Designing a minibinder for a bacterial beta-helix repeat protein

The target is a right-handed parallel beta-helix repeat-containing protein from Bacteria.

Target sequence: MNPNVRACIAYVAGRLILGKNSSSIFDYSQSKHISLSGTVQERNVNVYDYDRSCHFHGSGSGGNFGLYDDGVSGHVDLKINGNKFEGYDHSSSCHFEGTARGNDISLYDFGDSAHFDFSF

Starting minibinder: QSLKEKYLKLFKREYPGASQKAYDVTKEVIERVEANPDMTRREMNILAYDLAMKEGLSMSDQMAIERTLMKYLNEFKAREAAKKGIKNN

Predicted structure:
């Protein structure tokens, strides 16, 4: 999965699960803060990625989200249940799954067969 | 046993709660990989997703299929590479 698509997923899932309001997320795999901002609500997700100058956006209902990343021109299906999330990234044709707890988000990327960690 | 039989047995063992349709999709995708040995991981995953969506499979079933297929493909490609390194007529 594209590293910044992964960061956008973690940011959106993290804000929804943890109730955080932040203009960045730290990506341990890149050892850097990713500048992300915008609306993250179940019925309106509109996040701007300053690294890629593009939006990650969509909406959901009942914990199921249909999202789209403008940078890779790909849909992302996201499902949130409690502190867990899972989904499918159409741009890489792979699933992902993860958890959010405290300030931390952990994501497993099936495409890269690896865990990726983030924090607020 | 064949590689197909190995990974279908693995699927049943690792995912006893998965639907029969998920097993059938896994089998179909393996058969298509064997019929087209040059199939890429991306092509295999797209095929698996499309078949799973046709069958209305849950996200849990979709992930079980993908985990099994990813392991299968790694071993399949390794065996195909070894055949080319051993046999060159």
């Amino acid at each position: 999965m594209n590293p910044n698509v992964r960061a956008c997923i973690a940011y959106v899932a993290g804000r929804l699960i943890l109730g955080k309001n932040s203009s960045s997320i730290f990506d341990y795999s890149q050892s850097k803060h990713i500048s992300l901002s915008g609306t993250v609500q179940e019925r309106n997700v509109n996040v701007y990625d300053y690294d890629r100058s593009c939006h990650f956006h969509g909406s959901g209902s009942g914990g199921n989200f249909g999202l789209y990343d403008d940078g890779v021109s790909g849909h992302v299906d996201l499902k949130i249940n409690g502190n867990k999330f899972e989904g499918y990234d159409h741009s890489s044709s792979c699933h992902f799954e993860g958890t959010a707890r405290g300030n931390d988000i952990s994501l497993y990327d099936f495409g890269d067969s690896a865990h990726f960690d983030f924090s607020f | 046993q064949s590689l197909k039989e190995k990974y279908l047995k693995l699927f049943k063992r690792e995912y006893p709660g998965a639907s029969q349709k998920a097993y059938d999709v896994t089998k179909e995708v393996i058969e298509r990989v064997e019929a087209n040995p040059d199939m890429t991981r991306r092509e295999m995953n797209i095929l698996a997703y499309d078949l799973a969506m046709k069958e209305g499979l849950s996200m849990s079933d979709q992930m079980a299929i993908e985990r099994t297929l990813m392991k299968y493909l790694n071993e399949f490609k390794a065996r195909e590479a070894a055949k080319k390194g051993i046999k060159n007529n």

All structures and binding effects described here are computed predictions, and none has been measured in an experiment.

Step 1. Q: What does the swap Y49F, in the binder's third helix, do? A: Predicted affinity decreases sharply. Y49 hydrogen-bonds to target D77 and rests against target Y88 and H90, whereas the variant has no reliable bound arrangement. Phenylalanine keeps the ring and lacks only the hydroxyl, which suggests that this group matters in the starting design. That design remains the parent sequence, the one on which the next swaps are made.

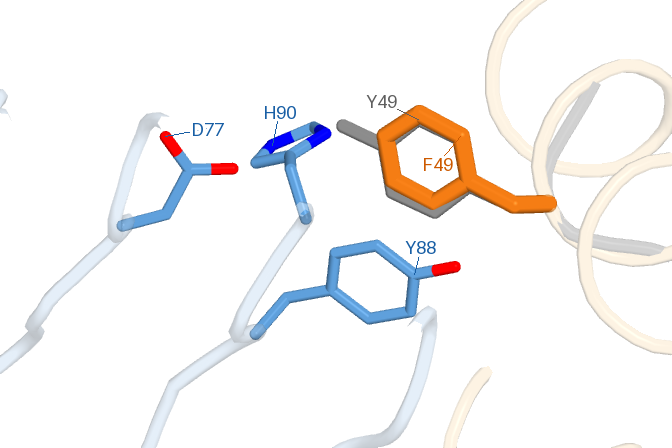
Y49F is laid onto the earlier pose beside target D77, Y88 and H90, with the old side chain gray, the new one orange and target residues blue. In every panel, a dashed line is a polar contact in that particular model; the text goes by what most predictions agree on, which may be fewer bonds.

Step 2. Q: How do I46F and Y49A in helix 3 fare together with R67K in helix 4? A: They come out far behind in the prediction. In the parent sequence, I46 grazes target S93, while R67 forms a salt bridge with target E97 and lies against target F110. The variant cannot be placed with confidence. Removing the ring at 49 is a plausible cause, though the three effects cannot be separated.

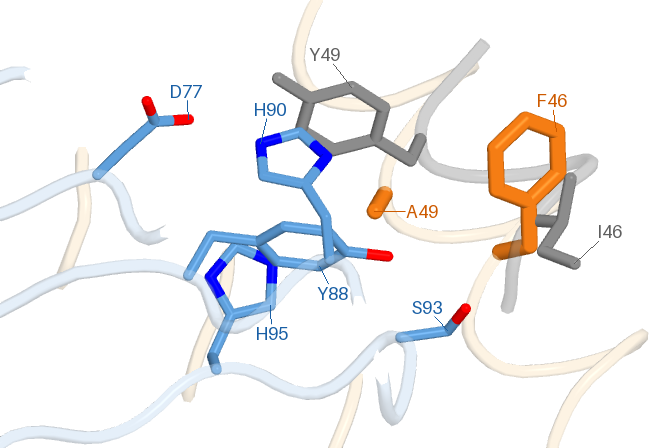
Y49A and I46F are shown with target D77, Y88, H90, S93 and H95.

Step 3. Q: What about R42N and Y49W in helix 3, with M63Y in helix 4? A: Predicted affinity decreases greatly. R42 normally hydrogen-bonds to the backbone of target S91, and M63 lies across target E86, H95, E97 and F110. No dependable complex emerges for the variant. Asparagine may be too short, or the bulkier aromatics may not fit against the target's strands.

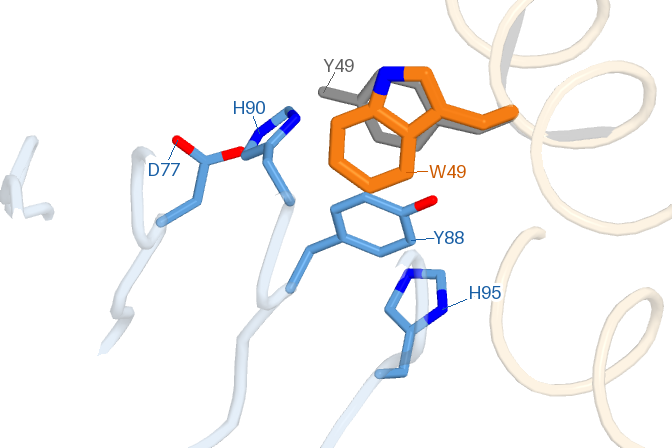
Y49W is laid onto the earlier pose near target D77, Y88, H90 and H95.

Step 4. Q: What follows from M70D in helix 4? A: The design comes out far ahead in the prediction and becomes the parent sequence. M70 only brushes target F110, G111 and S113, but D70 hydrogen-bonds to target Y108 and sits against both Y108 and F110. A short carboxylate probably suits the tyrosine hydroxyl in a way methionine cannot. Nearby, binder R41 gains a hydrogen bond to target S113. Bonds to the target backbone also shift, from S91 to S92 for binder R42 and from S93 to F110 for binder N45.

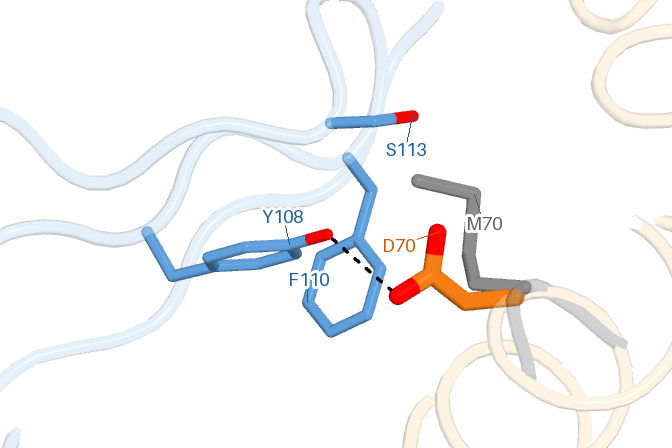
M70D is shown with target Y108, F110 and S113, the old binder laid onto the new pose.

Step 5. Q: With D70 in place, what does M63I do in helix 4? A: Predicted affinity decreases steeply, and the swap is dropped. M63 reaches target E86, H95, E97 and F110, while the isoleucine variant settles into no trustworthy position. In this sequence context, a shorter, branched side chain may fit less well than flexible methionine.

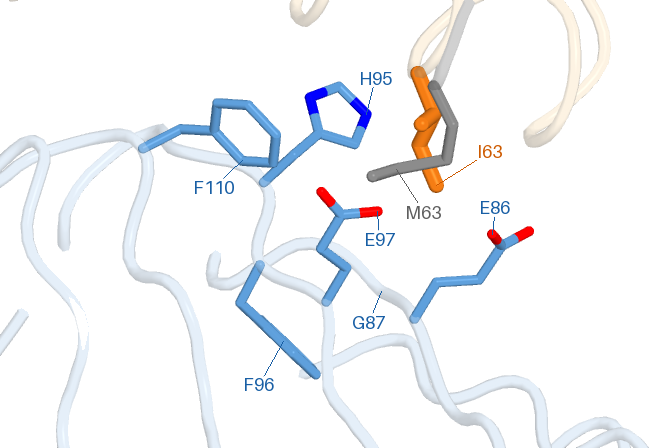
M63I is shown among target E86, H95, E97 and F110.

Step 6. Q: How does T40S, in a binder loop, compare? A: Predicted affinity is essentially unchanged, and the parent sequence stays. Neither side chain makes lasting contact with the target, so losing a methyl group here probably matters little.

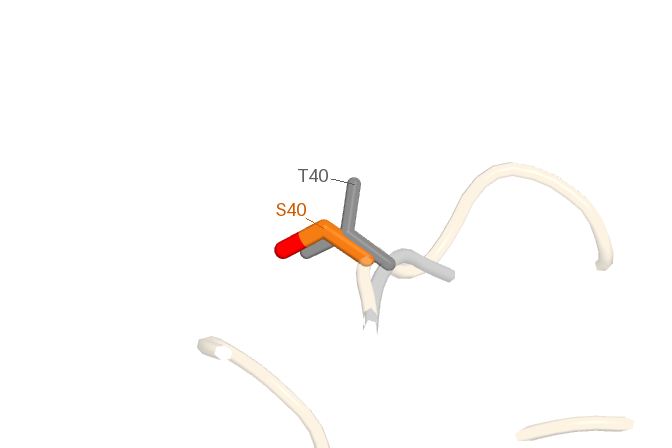
T40S is shown with no target residue close enough to draw.

Step 7. Q: What happens when Y49W in helix 3 joins E66H and D70T in helix 4? A: The trio comes out far behind in the prediction. In the parent sequence, Y49 touches target Y88 and H95, E66 lies against target H95 and F110, and D70 bonds to target Y108. The variant's placement is uncertain. Losing the aspartate could contribute, as could crowding from the new rings.

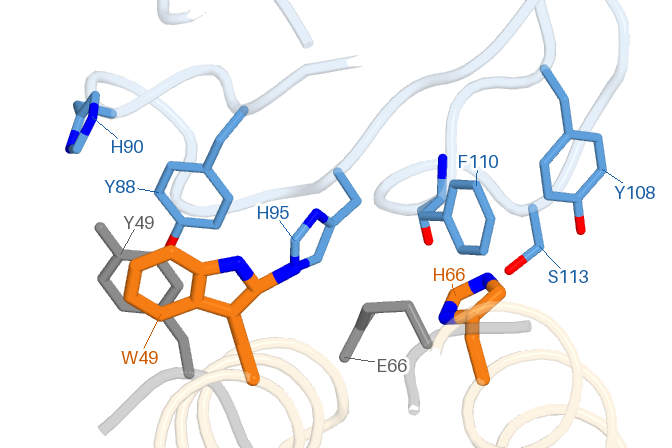
Y49W and E66H are shown with target Y88, H90, H95, Y108 and F110.

Step 8. Q: Where does the combination of I46A in helix 3 with M63I and E66M in helix 4 land? A: It comes out ahead in the prediction, and all three swaps enter the parent sequence. A46 gives up a faint touch on target S93. I63 keeps target E86, H95 and E97 but no longer reaches F110, while M66 covers target H95 and F110 as glutamate did. Binder S60 gains a hydrogen bond to target K79, although R42 loses its bond to target S92 and R67 a salt bridge to target E86. Since M63I alone comes out far behind, its companions apparently compensate, perhaps because uncharged methionine suits those two target rings better.

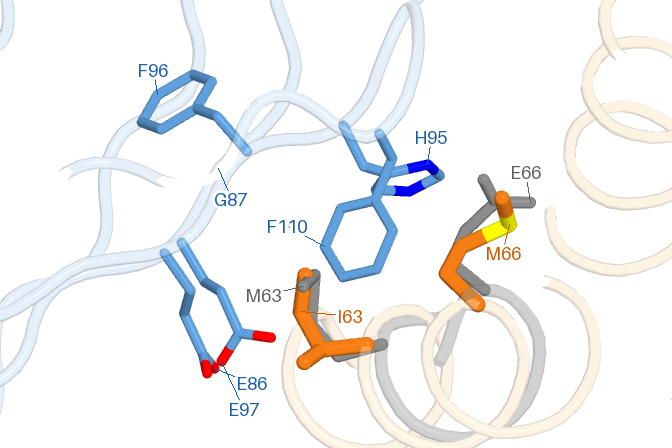
M63I and E66M are shown beside target E86, H95, E97 and F110.

Step 9. Q: What is the effect of R32K in helix 2, M44A in helix 3 and I63R in helix 4? A: Predicted affinity decreases by a wide margin, and no convincing bound structure appears. Of the original residues, only I63 steadily contacts the target, at E86, H95 and E97. Arginine might seem a match for those glutamates, but it may be too large for the space. M44A could also disturb the binder's own fold.

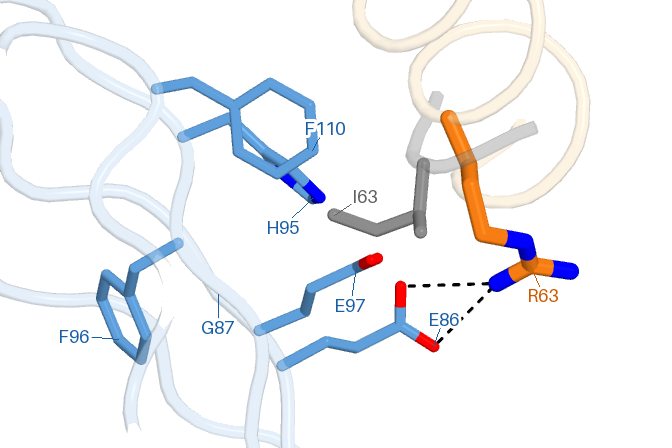
I63R is shown near target E86, H95, E97 and F110.

Step 10. Q: And if helix 4 takes M59Q, Q62R and R67S? A: The variant comes out far behind in the prediction. In the parent sequence, M59 rests on target K79, E86 and G87, Q62 hydrogen-bonds to target H95, and R67 pairs with target E97. The new contacts cannot be read reliably. Serine cannot keep that salt bridge, but the other swaps may share the blame.

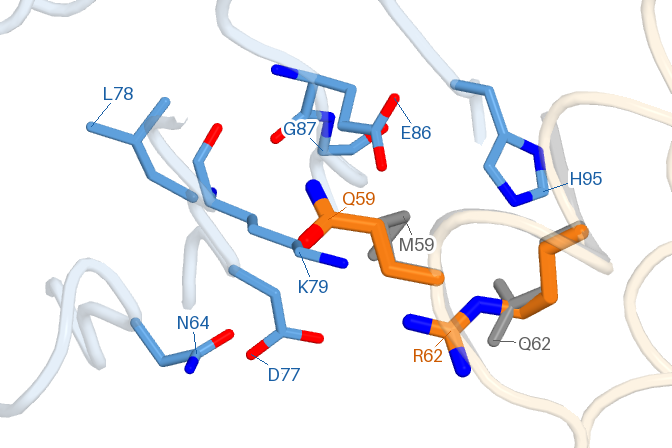
M59Q and Q62R are laid onto the earlier pose near target D77, K79, E86, G87 and H95.

Step 11. Q: What does S60T do in helix 4? A: It comes out about level in the prediction, so S60 stays. Both side chains hydrogen-bond to target K79 and E86. The shared hydroxyl seems to do the work, with room for the extra methyl group.

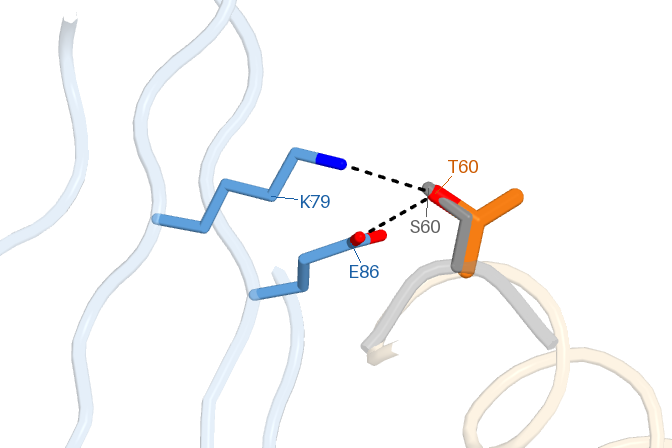
S60T is shown with target K79 and E86.

Step 12. Q: How do A46K in helix 3 and I63V and D70E in helix 4 fare? A: Predicted affinity decreases greatly. K46 finds no steady partner, and the smaller V63 loses target H95, which binder Y49 now touches. E70 hydrogen-bonds to target Y108 and S113 but leaves target F110. Weaker packing may outweigh the added hydrogen bond, though no swap is tested alone.

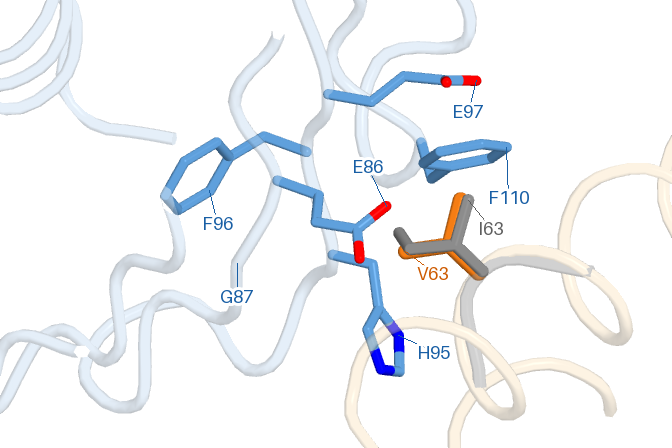
I63V is shown with target E86, H95, E97 and F110.

Step 13. Q: What comes of A22V in helix 2, T40S in the loop and E75K in helix 4? A: Predicted affinity increases, and this becomes the parent sequence. None of these positions holds a steady target contact before or after. Elsewhere, binder R42 regains its bond to the target S91 backbone and leans on S92, Y49 picks up target H90, and R41 stops resting on target S113. The effect may be indirect, and the contacts do not reveal which swap causes it.

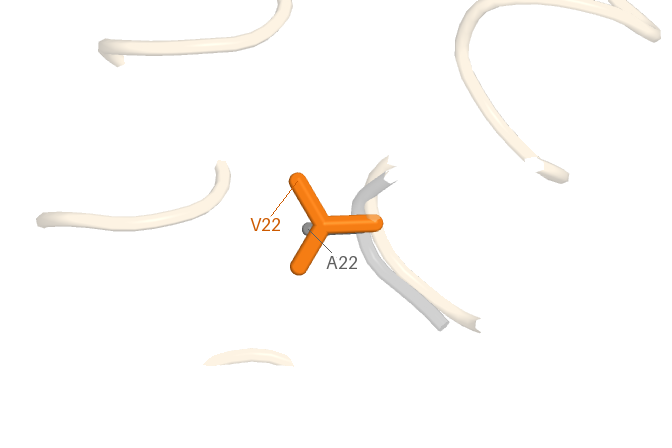
A22V is shown with no target residue near enough to draw.

Step 14. Q: What if A46M and Y49N in helix 3 accompany M59F in helix 4? A: The design comes out far behind in the prediction. M46 only skims target S93. N49 hydrogen-bonds to target Y88 and H95 but loses H90, while F59 adds target Y88 to methionine's contacts. Binder R42 moves its bond from target S91 to S92, and the S60 backbone lets go of target E86. The new contacts may be poor compensation for the tyrosine ring and these shifts.

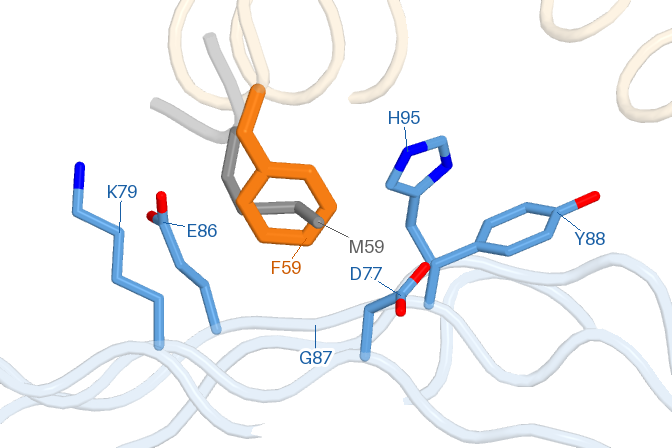
M59F is shown among target K79, E86, G87 and Y88.

Step 15. Q: How does Y49V in helix 3 do alongside M59V and I63N in helix 4? A: There is a large decrease in predicted affinity. V49 keeps target Y88 but loses H90 and H95, and V59 trades target K79 and E86 for D77. N63 bonds to the target F96 backbone but leaves E97. Binder R67 gains a salt bridge to target E86, while R42 loses target S91 and S92. The smaller side chains at 49 and 59 probably cover the strands less well.

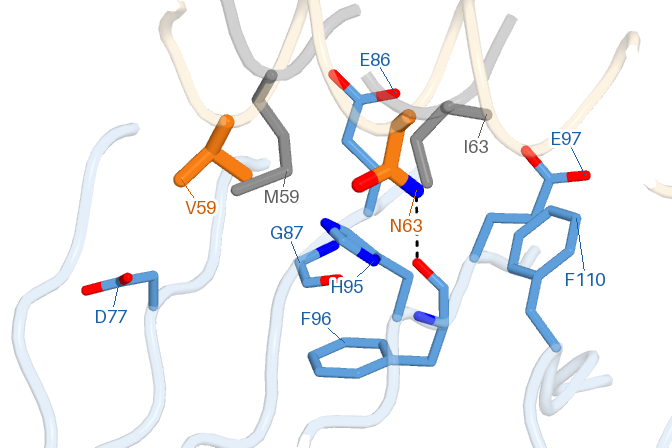
I63N and M59V are shown with target D77, E86, G87, H95, F96 and E97.

Step 16. Q: What do A46T and Y49F in helix 3 and S60L in helix 4 produce? A: They come out far behind in the prediction. T46 has no lasting contact, and F49 keeps target H90 but loses Y88 and H95. L60 touches target K79, but serine's hydrogen bonds to target K79 and E86 are gone. Both lost hydroxyls may matter, in line with steps 1 and 11.

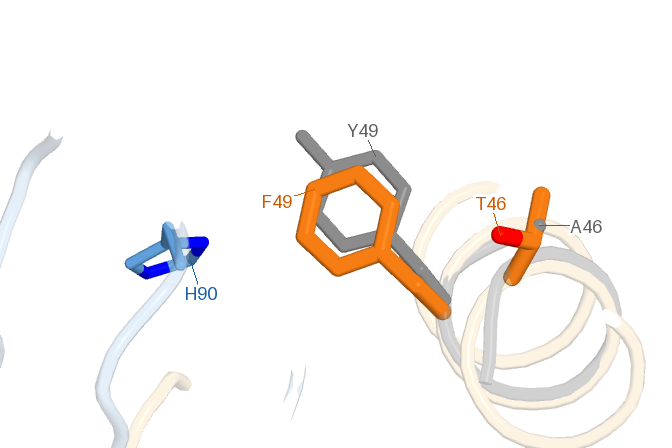
Y49F and A46T are shown with target H90, the old binder laid onto the new pose.

Step 17. Q: What about A46L and Y49Q in helix 3, plus Q62Y in helix 4? A: Predicted affinity decreases sharply, with no well-defined complex. In the parent sequence, A46 lightly meets target Y88 and S93, while Y49 and Q62 both contact target H95. Exchanging ring for amide at one site and amide for ring at the other may spoil the fit around that histidine.

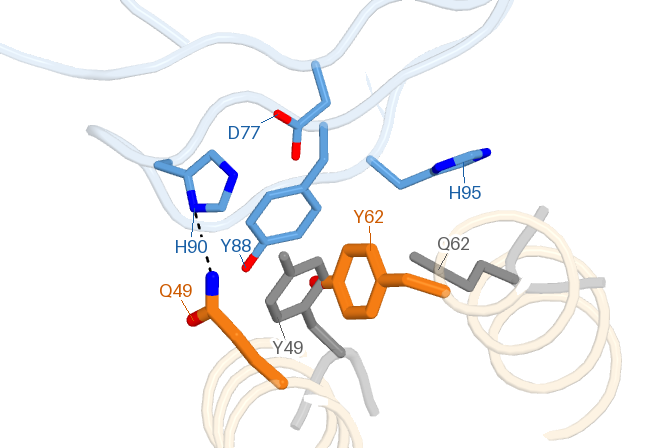
Y49Q and Q62Y are shown near target D77, Y88, H90 and H95.

Step 18. Q: What does Q62F do by itself in helix 4? A: It comes out far behind in the prediction. Q62 both lies against target H95 and hydrogen-bonds to it, whereas the variant cannot be positioned reliably. Phenylalanine is bulkier and lacks the polar amide, and either difference could explain the result.

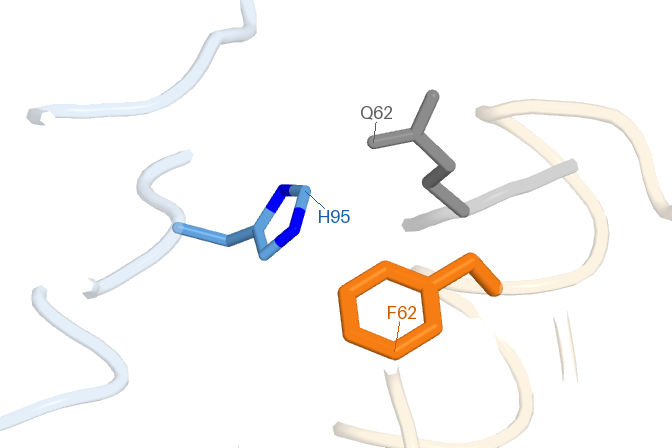
Q62F is shown beside target H95.

The best design is the parent sequence from step 13, which comes out far ahead of the start in the prediction and has a confidently modelled interface. It carries A22V, T40S, I46A, M63I, E66M, M70D and E75K.

Final sequence: QSLKEKYLKLFKREYPGASQKVYDVTKEVIERVEANPDMSRREMNALAYDLAMKEGLSMSDQIAIMRTLDKYLNKFKAREAAKKGIKNN

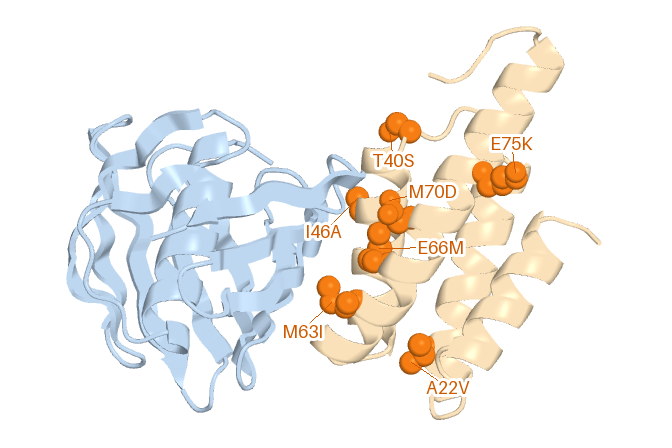
The final complex shows the target in pale blue and the binder in pale orange, with side chains that differ from the start as orange spheres.

Against this target, the predictions favor a fourth helix that combines precise polar contacts with nonpolar packing. The clearest gain is aspartate at binder position 70, which in the final model bonds to target Y108 and S113. Binder position 62 favors glutamine against target H95, and position 60 a small hydroxyl residue, serine or threonine, for target K79 and E86. Binder M59, I63 and M66 cover the surface from target K79 and E86 across H95 to F110, although I63 is favored only in the company of A46 and M66. Binder R67 pairs with target E97, and N74 bonds to target S113.

In helix 3, the predictions favor tyrosine at 49, among target Y88, H90 and H95. Every variant that replaces it comes out far behind, though only Y49F is tested alone. Binder R42 and N45 bond to the backbone of target loops, but like R67 and N74 their separate contributions are untested. The changes to avoid are replacing Y49 and putting an aromatic ring at 62. On the weaker evidence of combined swaps, the predictions also disfavor removing the hydroxyl at 60, replacing M59, R67 or D70, and putting a much larger, smaller or polar side chain at 63.